Researcher: The target is a GCN5-related N-acetyltransferase from the Bacteroidota/Chlorobiota group.

Target sequence: MELYRAPVQNGAVLTIEEVGLEQLDVIRELNRAIFDEERIINTFDRDDLMILLARVNGVPVGFKIGYRENSRTFYSAKGGVLPEYRRQGIARQLLYVMMERARQKGYRRFAYDTFPNRHPGMAVLGLTEGFRVTRADYNTFYRDYRLRLEKDL

Starting binder: MEKFKFEDYFDDDDEELRSLIREFIREIAAFLKNGGRLGSEEFQKAREEFLKKLKEAIEKEDKKKKQ

Here is the predicted structure of the unmutated complex.
Amino acid sequence: MELYRAPVQNGAVLTIEEVGLEQLDVIRELNRAIFDEERIINTFDRDDLMILLARVNGVPVGFKIGYRENSRTFYSAKGGVLPEYRRQGIARQLLYVMMERARQKGYRRFAYDTFPNRHPGMAVLGLTEGFRVTRADYNTFYRDYRLRLEKDL
Amino acid sequence: MEKFKFEDYFDDDDEELRSLIREFIREIAAFLKNGGRLGSEEFQKAREEFLKKLKEAIEKEDKKKKQ
């Protein structure tokens, strides 16, 4: 289902659609290109699983995956944009679309975790978009803090 | 837990941005070590101060790109 359509730089058109598992091959290809990883998330057997796919002029360029954490909280588990399509507001728009869809489903809180020294862009995006840091735990495996970021919907 | 490697809006190669993030993380660590609470108004003030620095760094970067 198409949820968003707007022009971006150079006359290109950004679309964001909610997709099902039938599009998992597209998501897997993006996941390899963005993260150099085969595994996307640990399991797709999730309540209120939401997969957003971003396209520029029909070309897949990014995705965002979230699901129910509890009755009040929708959780974003993974997302990214191809390097050559960054700095155009696509991640911000993926975030906005997912938050609005979660609000429409009755969730009152949106949350995600990030390792800010390894992924500063996601930390900065959340903080600039009004997210609060509600948890910070040092992770010895990654030698980094894991931040929990939350925003009321 | 899945990690996010998304760098929209903020270039990971920007050393000023990375330095600001490291500074903020050190402030969180020190705050928690001294018994601080993430839900406190004191921490929210620290977050606001960081956001001001971040906004200034972004605006400075935007000026450089337009020159």

Modeller: Every structure and outcome here comes from computation, not measurement.

Researcher: Imagine the binder with only R47K, in its second helix. How would its affinity compare?

Modeller: It is predicted to be higher, so this becomes the parent sequence. Like arginine, lysine lies against target L127 and hydrogen-bonds to target F131's backbone. The binder shifts, and its D12 gains a hydrogen bond to target G121's backbone. The benefit may come from that repositioning.

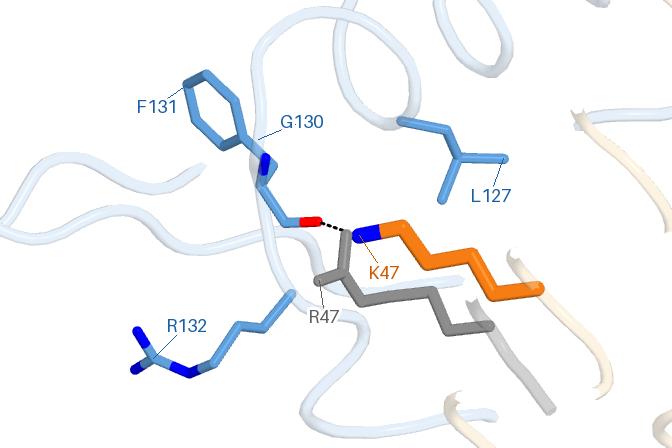
R47K by target L127 and F131, with the old side chain gray, the new one orange and target residues blue. Only one of the repeated predictions is pictured each time, with dashes for its possible hydrogen bonds; the discussion ignores those that don't recur across predictions.

Researcher: What happens to binding with E7Y+I21V, in the N-terminal loop and first helix?

Modeller: It probably improves, and both replacements carry forward. Position 7 trades a hydrogen bond to target R92's backbone for ring packing on target G121 and V124. The smaller valine keeps target P116 and P120 but leaves N117. The pose also moves, and neither replacement can be credited alone.

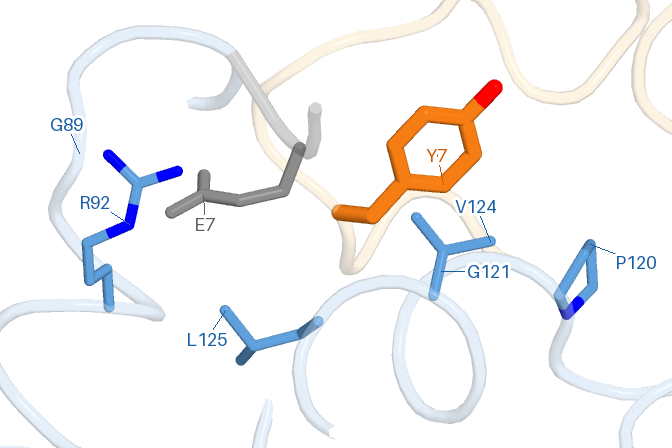
E7Y near target R92, G121 and V124.

Researcher: Does S40E+K64A, in the loop between the helices and in the second helix, do anything to binding?

Modeller: Yes, the prediction is much weaker binding, so the parent stays. Neither position had a lasting contact. E40 now forms a salt bridge with target R132, but the binder shifts and its L38 leaves the target strand at V133, T134 and R135. That packing may matter more than the charge pair.

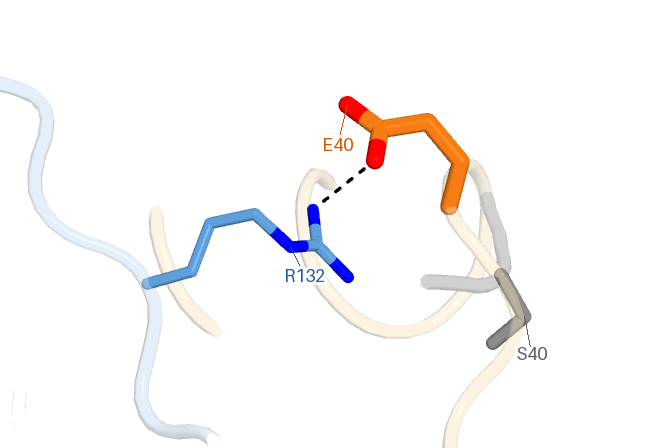
S40E by target R132, with the old binder laid onto the new pose.

Researcher: Would K5Q+A29L, in the N-terminal loop and first helix, count as affinity maturation?

Modeller: No, predicted affinity erodes sharply, and both are dropped. Position 5 has no stable contact either way. Leucine rests on target Y145 as alanine did, but the pose changes, perhaps because the extra bulk fits poorly.

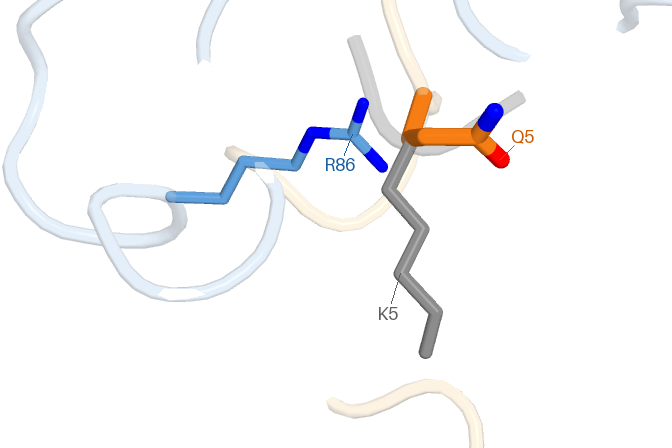
K5Q near target R86.

Researcher: How would a variant with Y9K+R22Y, in those same two segments, compare with the parent?

Modeller: Its expected affinity is far lower, so it is set aside. Y9 only grazed target R87, and R22 only grazed target N117. The variant has no reliable modelled placement, so contacts cannot explain the drop.

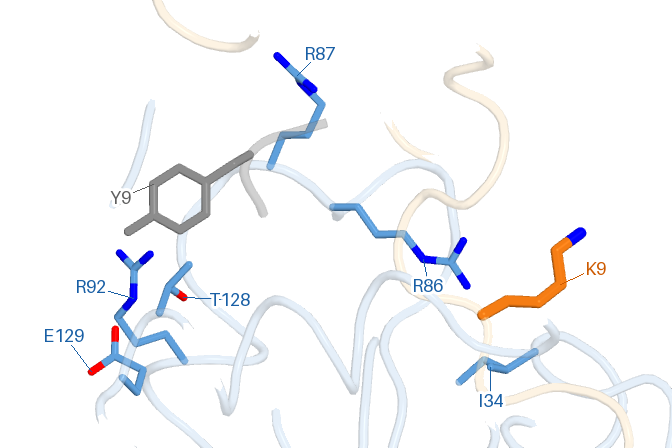
Y9K near target R87 and R92, with the variant laid onto the earlier design's pose.

Researcher: What becomes of binding with F4I+D8E, both in the N-terminal loop?

Modeller: It probably improves, giving a new parent. F4 hardly reached target G121, whereas I4 packs against target T128. D8 contacted target R87 and G89, including a hydrogen bond to R87's backbone, while E8 merely brushes R87. As the pose shifts, binder F6 settles on target L125, so better hydrophobic packing may outweigh the lost bond.

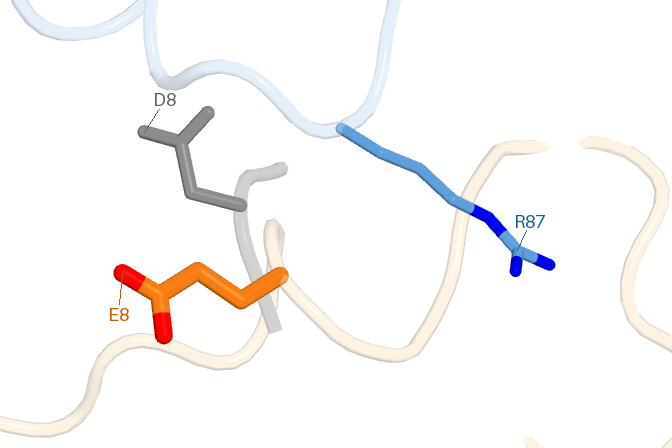
D8E by target R87, with the old binder laid onto the new pose.

Researcher: Does Y7R+L17Y, in that loop and the first helix, affect binding?

Modeller: Yes, it greatly weakens modelled binding and is not kept. Y7 had come to lie on target Q88, G89 and R92, and L17 on target P120. Neither new residue holds a contact, and binder F6 loses target G121 and L125. Arginine may be unwelcome near target R92's positive charge.

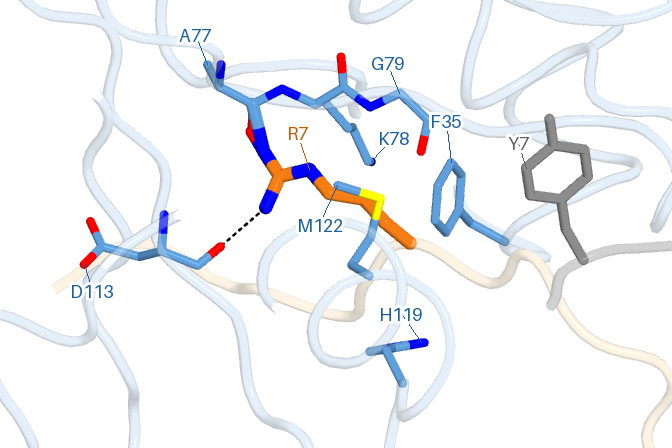
Y7R near target F35, K78 and H119, with the old binder laid onto the new pose.

Researcher: Is L20A+S40E, in the first helix and connecting loop, an affinity-maturing change?

Modeller: No, computed affinity falls steeply, and the parent stands. E40 again pairs with target R132, which serine did not, while binder I4 loses target T128. Position 20 makes no lasting target contact as either residue, so leucine may support the binder's own fold.

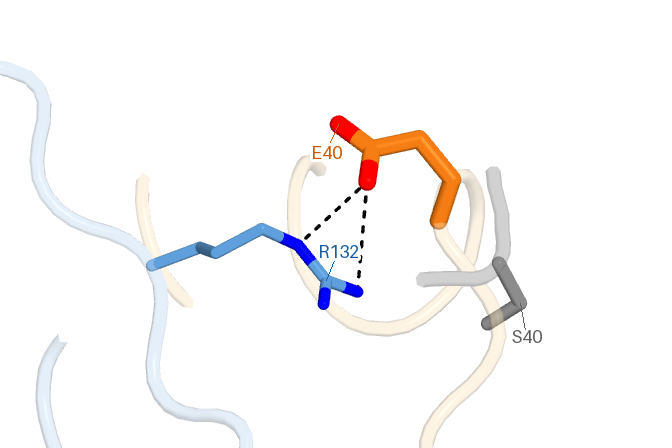
S40E by target R132, with the old binder laid onto the new pose.

Researcher: Suppose the parent carries L32I+G35N, in the first helix and the loop after it. How does affinity compare?

Modeller: It is predicted to be lower, so neither stays. L32 skimmed target A136 and Y145, and isoleucine packs on A136, but binder L17 loses target P120. Position 35 stays off the target, though replacing glycine could strain the turn.

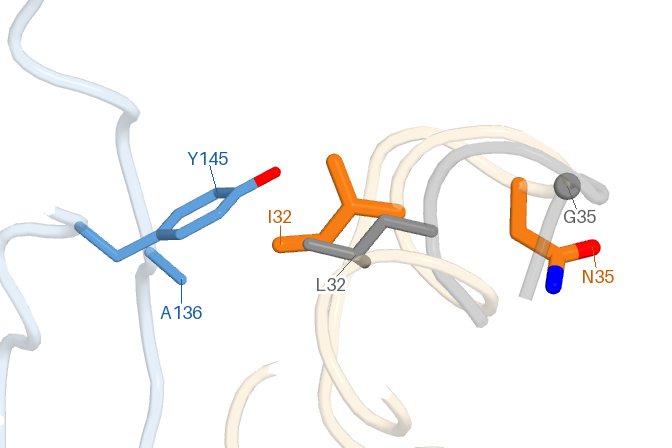
L32I+G35N near target A136 and Y145.

Researcher: What happens with L17Y+I25V, both in the first helix?

Modeller: Binding probably deteriorates a great deal, and the pair is discarded. Y17 loses leucine's contact with target P120. The shorter V25 keeps target P116 and Y145 but no longer reaches L147. The binder shifts, and either loss of hydrophobic packing could contribute.

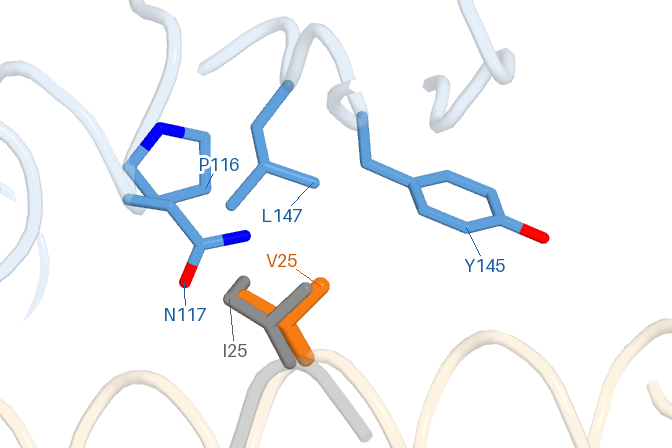
I25V by target P116, Y145 and L147.

Researcher: Does Y7E+A46I, in the N-terminal loop and second helix, make any difference?

Modeller: Yes, it strengthens predicted binding and becomes the parent. Glutamate, the starting residue, gives up tyrosine's packing on target Q88, keeps G89 and forms a salt bridge with R92. Binder K3 pairs with target E129, and binder I4's backbone hydrogen-bonds to target R92. Position 46 has no steady target contact before or after, so any contribution from isoleucine is probably indirect.

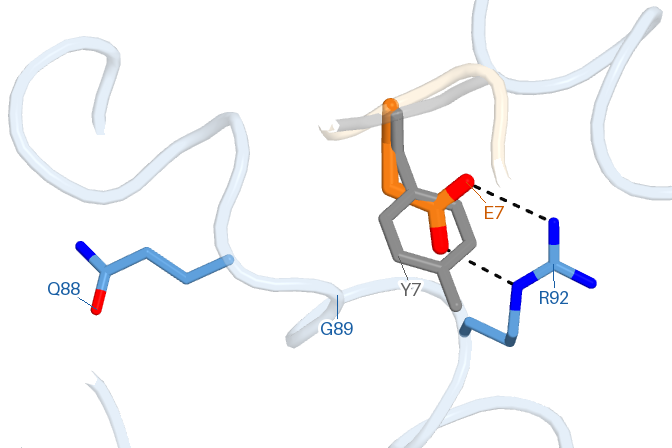
Y7E by target Q88, G89 and R92.

Researcher: Would E7Y+S40E, one in each loop, mature affinity?

Modeller: No, it erodes expected affinity severely, so the parent remains. Y7 spreads over target R87, Q88, G89 and R92, trading the R92 salt bridge for a hydrogen bond. E40 again bridges to target R132, while binder D14 loses its bridge to target R87. Every variant with S40E fares far worse, although it never appears alone.

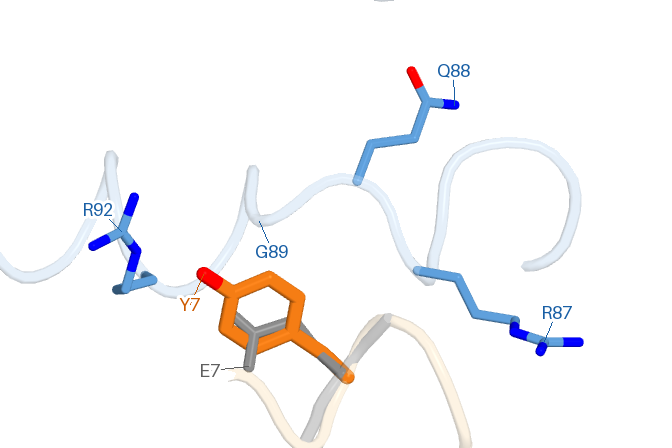
E7Y by target R87, Q88, G89 and R92.

Researcher: Imagine E7Y+A29V, with the latter in the first helix. Where does affinity land?

Modeller: Below the parent's in the prediction, so it is dropped. Tyrosine packs on target Q88, G89 and R92 without the salt bridge, and binder I4 and D14 lose their polar links. Valine touches target Y145 just as alanine did. Tyrosine was part of an earlier gain, so its value may depend on the surrounding sequence.

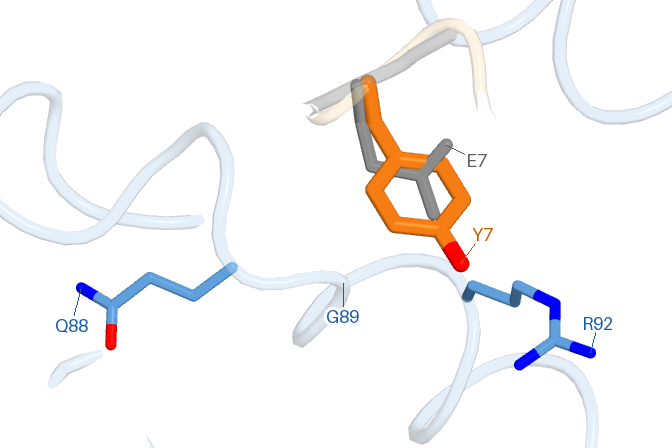
E7Y by target Q88, G89 and R92.

Researcher: What happens to binding with L51F alone, in the second helix?

Modeller: It probably stays level, and leucine is retained. Both side chains pack on target L127 and T128. With the ring present, binder K47 and F50 lose target L127, and K47 loses its hydrogen bond. The larger residue may offset what its neighbours give up.

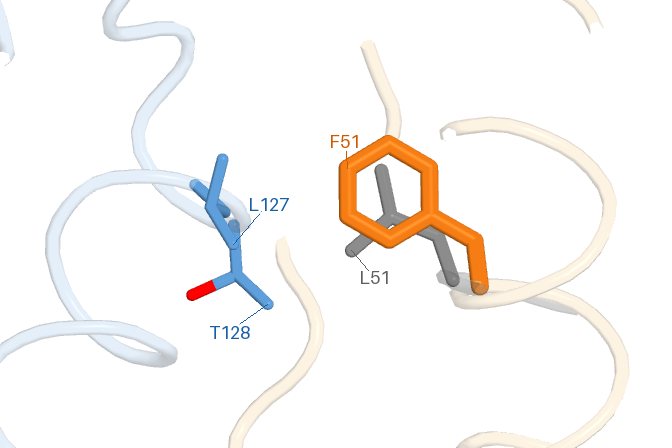
L51F by target L127 and T128.

Researcher: Does L38Y, in the connecting loop, do anything?

Modeller: Yes, it weakens modelled binding and is not adopted. Leucine covers target V133, T134 and R135. Tyrosine trades V133 for A136, hydrogen-bonding to its backbone, while binder I28 loses target L147. The new bond apparently does not repay the lost hydrophobic contacts.

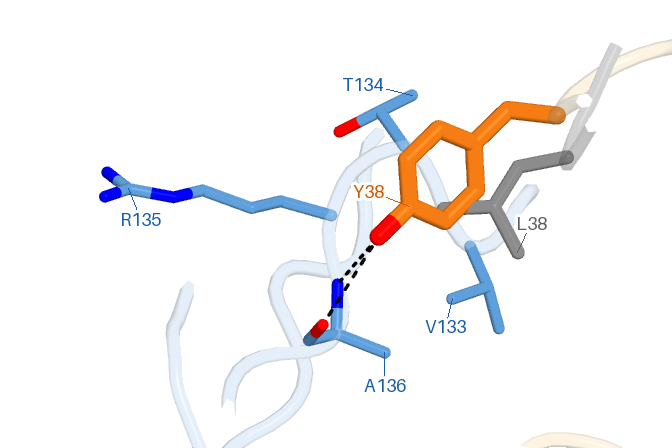
L38Y along target V133, T134, R135 and A136.

Researcher: Would E7Y+L17Y be considered affinity-maturing?

Modeller: No, predicted affinity drops heavily, and the parent is unchanged. Y7 exchanges the salt bridge to target R92 for a hydrogen bond and packs on R92 and L125. Y17 keeps target P120, bonds to its backbone and adds V124. However, binder K3, I4 and F6 lose target E129, T128 and L125 respectively, suggesting the rings displace the loop.

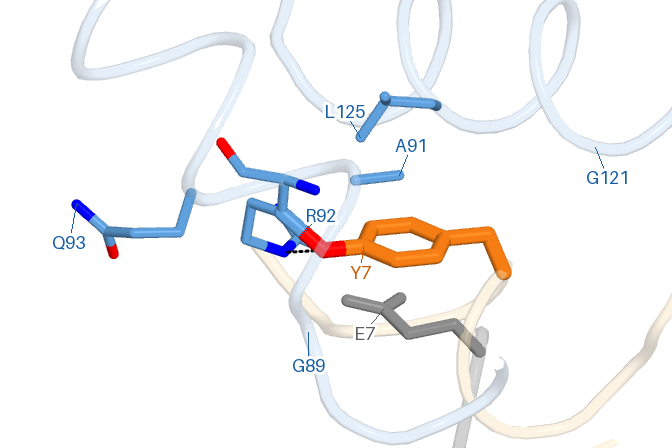
E7Y by target R92 and L125.

Researcher: How would a variant differing only by L32F, in the first helix, compare?

Modeller: Its computed affinity is lower, so leucine stays. Phenylalanine packs on target A136 and Y145, which leucine only skimmed, but binder I25 and I28 both lose target L147. The ring may prop the helix away from that strand.

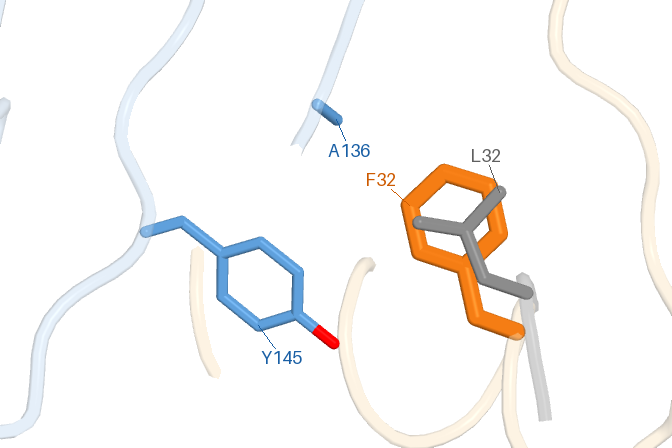
L32F by target A136 and Y145.

Researcher: What happens with R18M+F50E, one in each helix?

Modeller: Binding probably deteriorates badly, and neither is kept. Methionine still rests on target P120 but lacks arginine's hydrogen bond to target N117's backbone. Glutamate abandons F50's packing on target V124 and L127, a hydrophobic surface ill suited to charge. The pose shifts, and either replacement could be responsible.

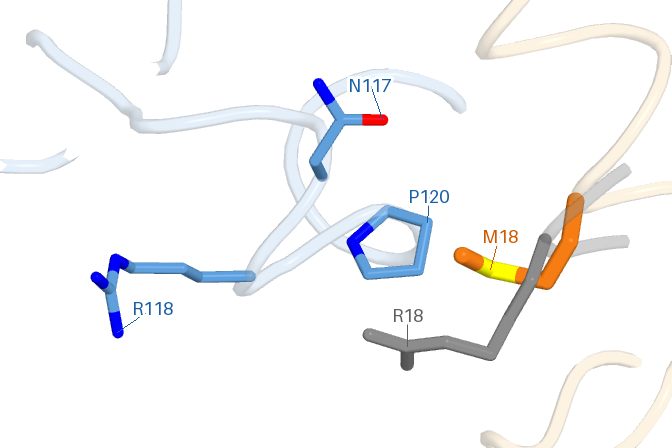
R18M by target N117, R118 and P120.

Researcher: Does L17Y+L20A, within the first helix, alter binding?

Modeller: Yes, it is predicted to weaken it greatly, leaving the parent in place. Y17 touches target P120 as leucine did, and position 20 stays off the target. Yet the binder shifts, its K3 losing target E129 and its I4 losing target R92 and T128. Every variant containing L17Y fares far worse, whether the ring makes contact or not, though always with another replacement.

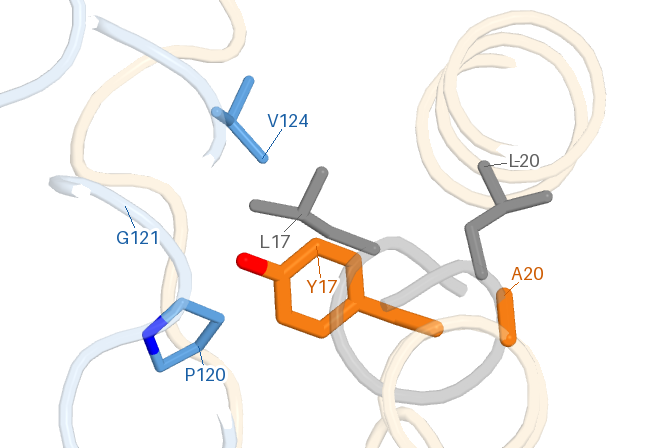
L17Y+L20A near target P120, G121 and V124.

Researcher: Which design is best overall?

Modeller: The one carrying F4I+D8E+I21V+A46I+R47K, with position 7 back to glutamate. It is predicted to bind far better than the start, with a confidently modelled interface.

Final binder: MEKIKFEEYFDDDDEELRSLVREFIREIAAFLKNGGRLGSEEFQKIKEEFLKKLKEAIEKEDKKKKQ

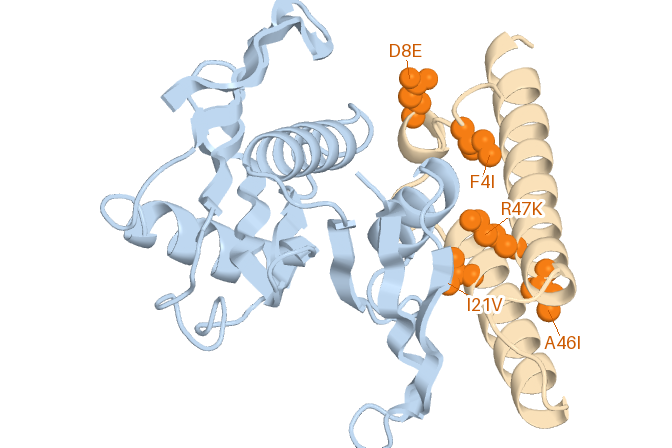
The final complex, with the target pale blue, the binder pale orange and side chains that differ from the start as orange spheres.

Researcher: What does this target want from a binder?

Modeller: The predictions favor hydrophobic coverage of the target helix from P120 to T128, supplied by binder I4, F6, L17, V21, F24, F50 and L51. They favor aliphatic side chains at binder 25, 28 and 38, a small A29 and aromatic F43 against the target strands bearing V133, Y145 and L147.

Around that packing, binder E7 and D14 offer negative charge to target R92 and R87, and binder K3 offers positive charge to target E129. Binder R18 and K47 hydrogen-bond to the target backbone at N117 and F131.

The predictions disfavor aromatic rings at binder 32 and 38, and a ring at 51 adds nothing. With less certainty, because the replacements come in pairs, they disfavor tyrosine at 17, bulk at 29, shortening 20 or 25, and glutamate at 40 or 50. A new salt bridge or hydrogen bond is a poor trade when existing packing is lost with it.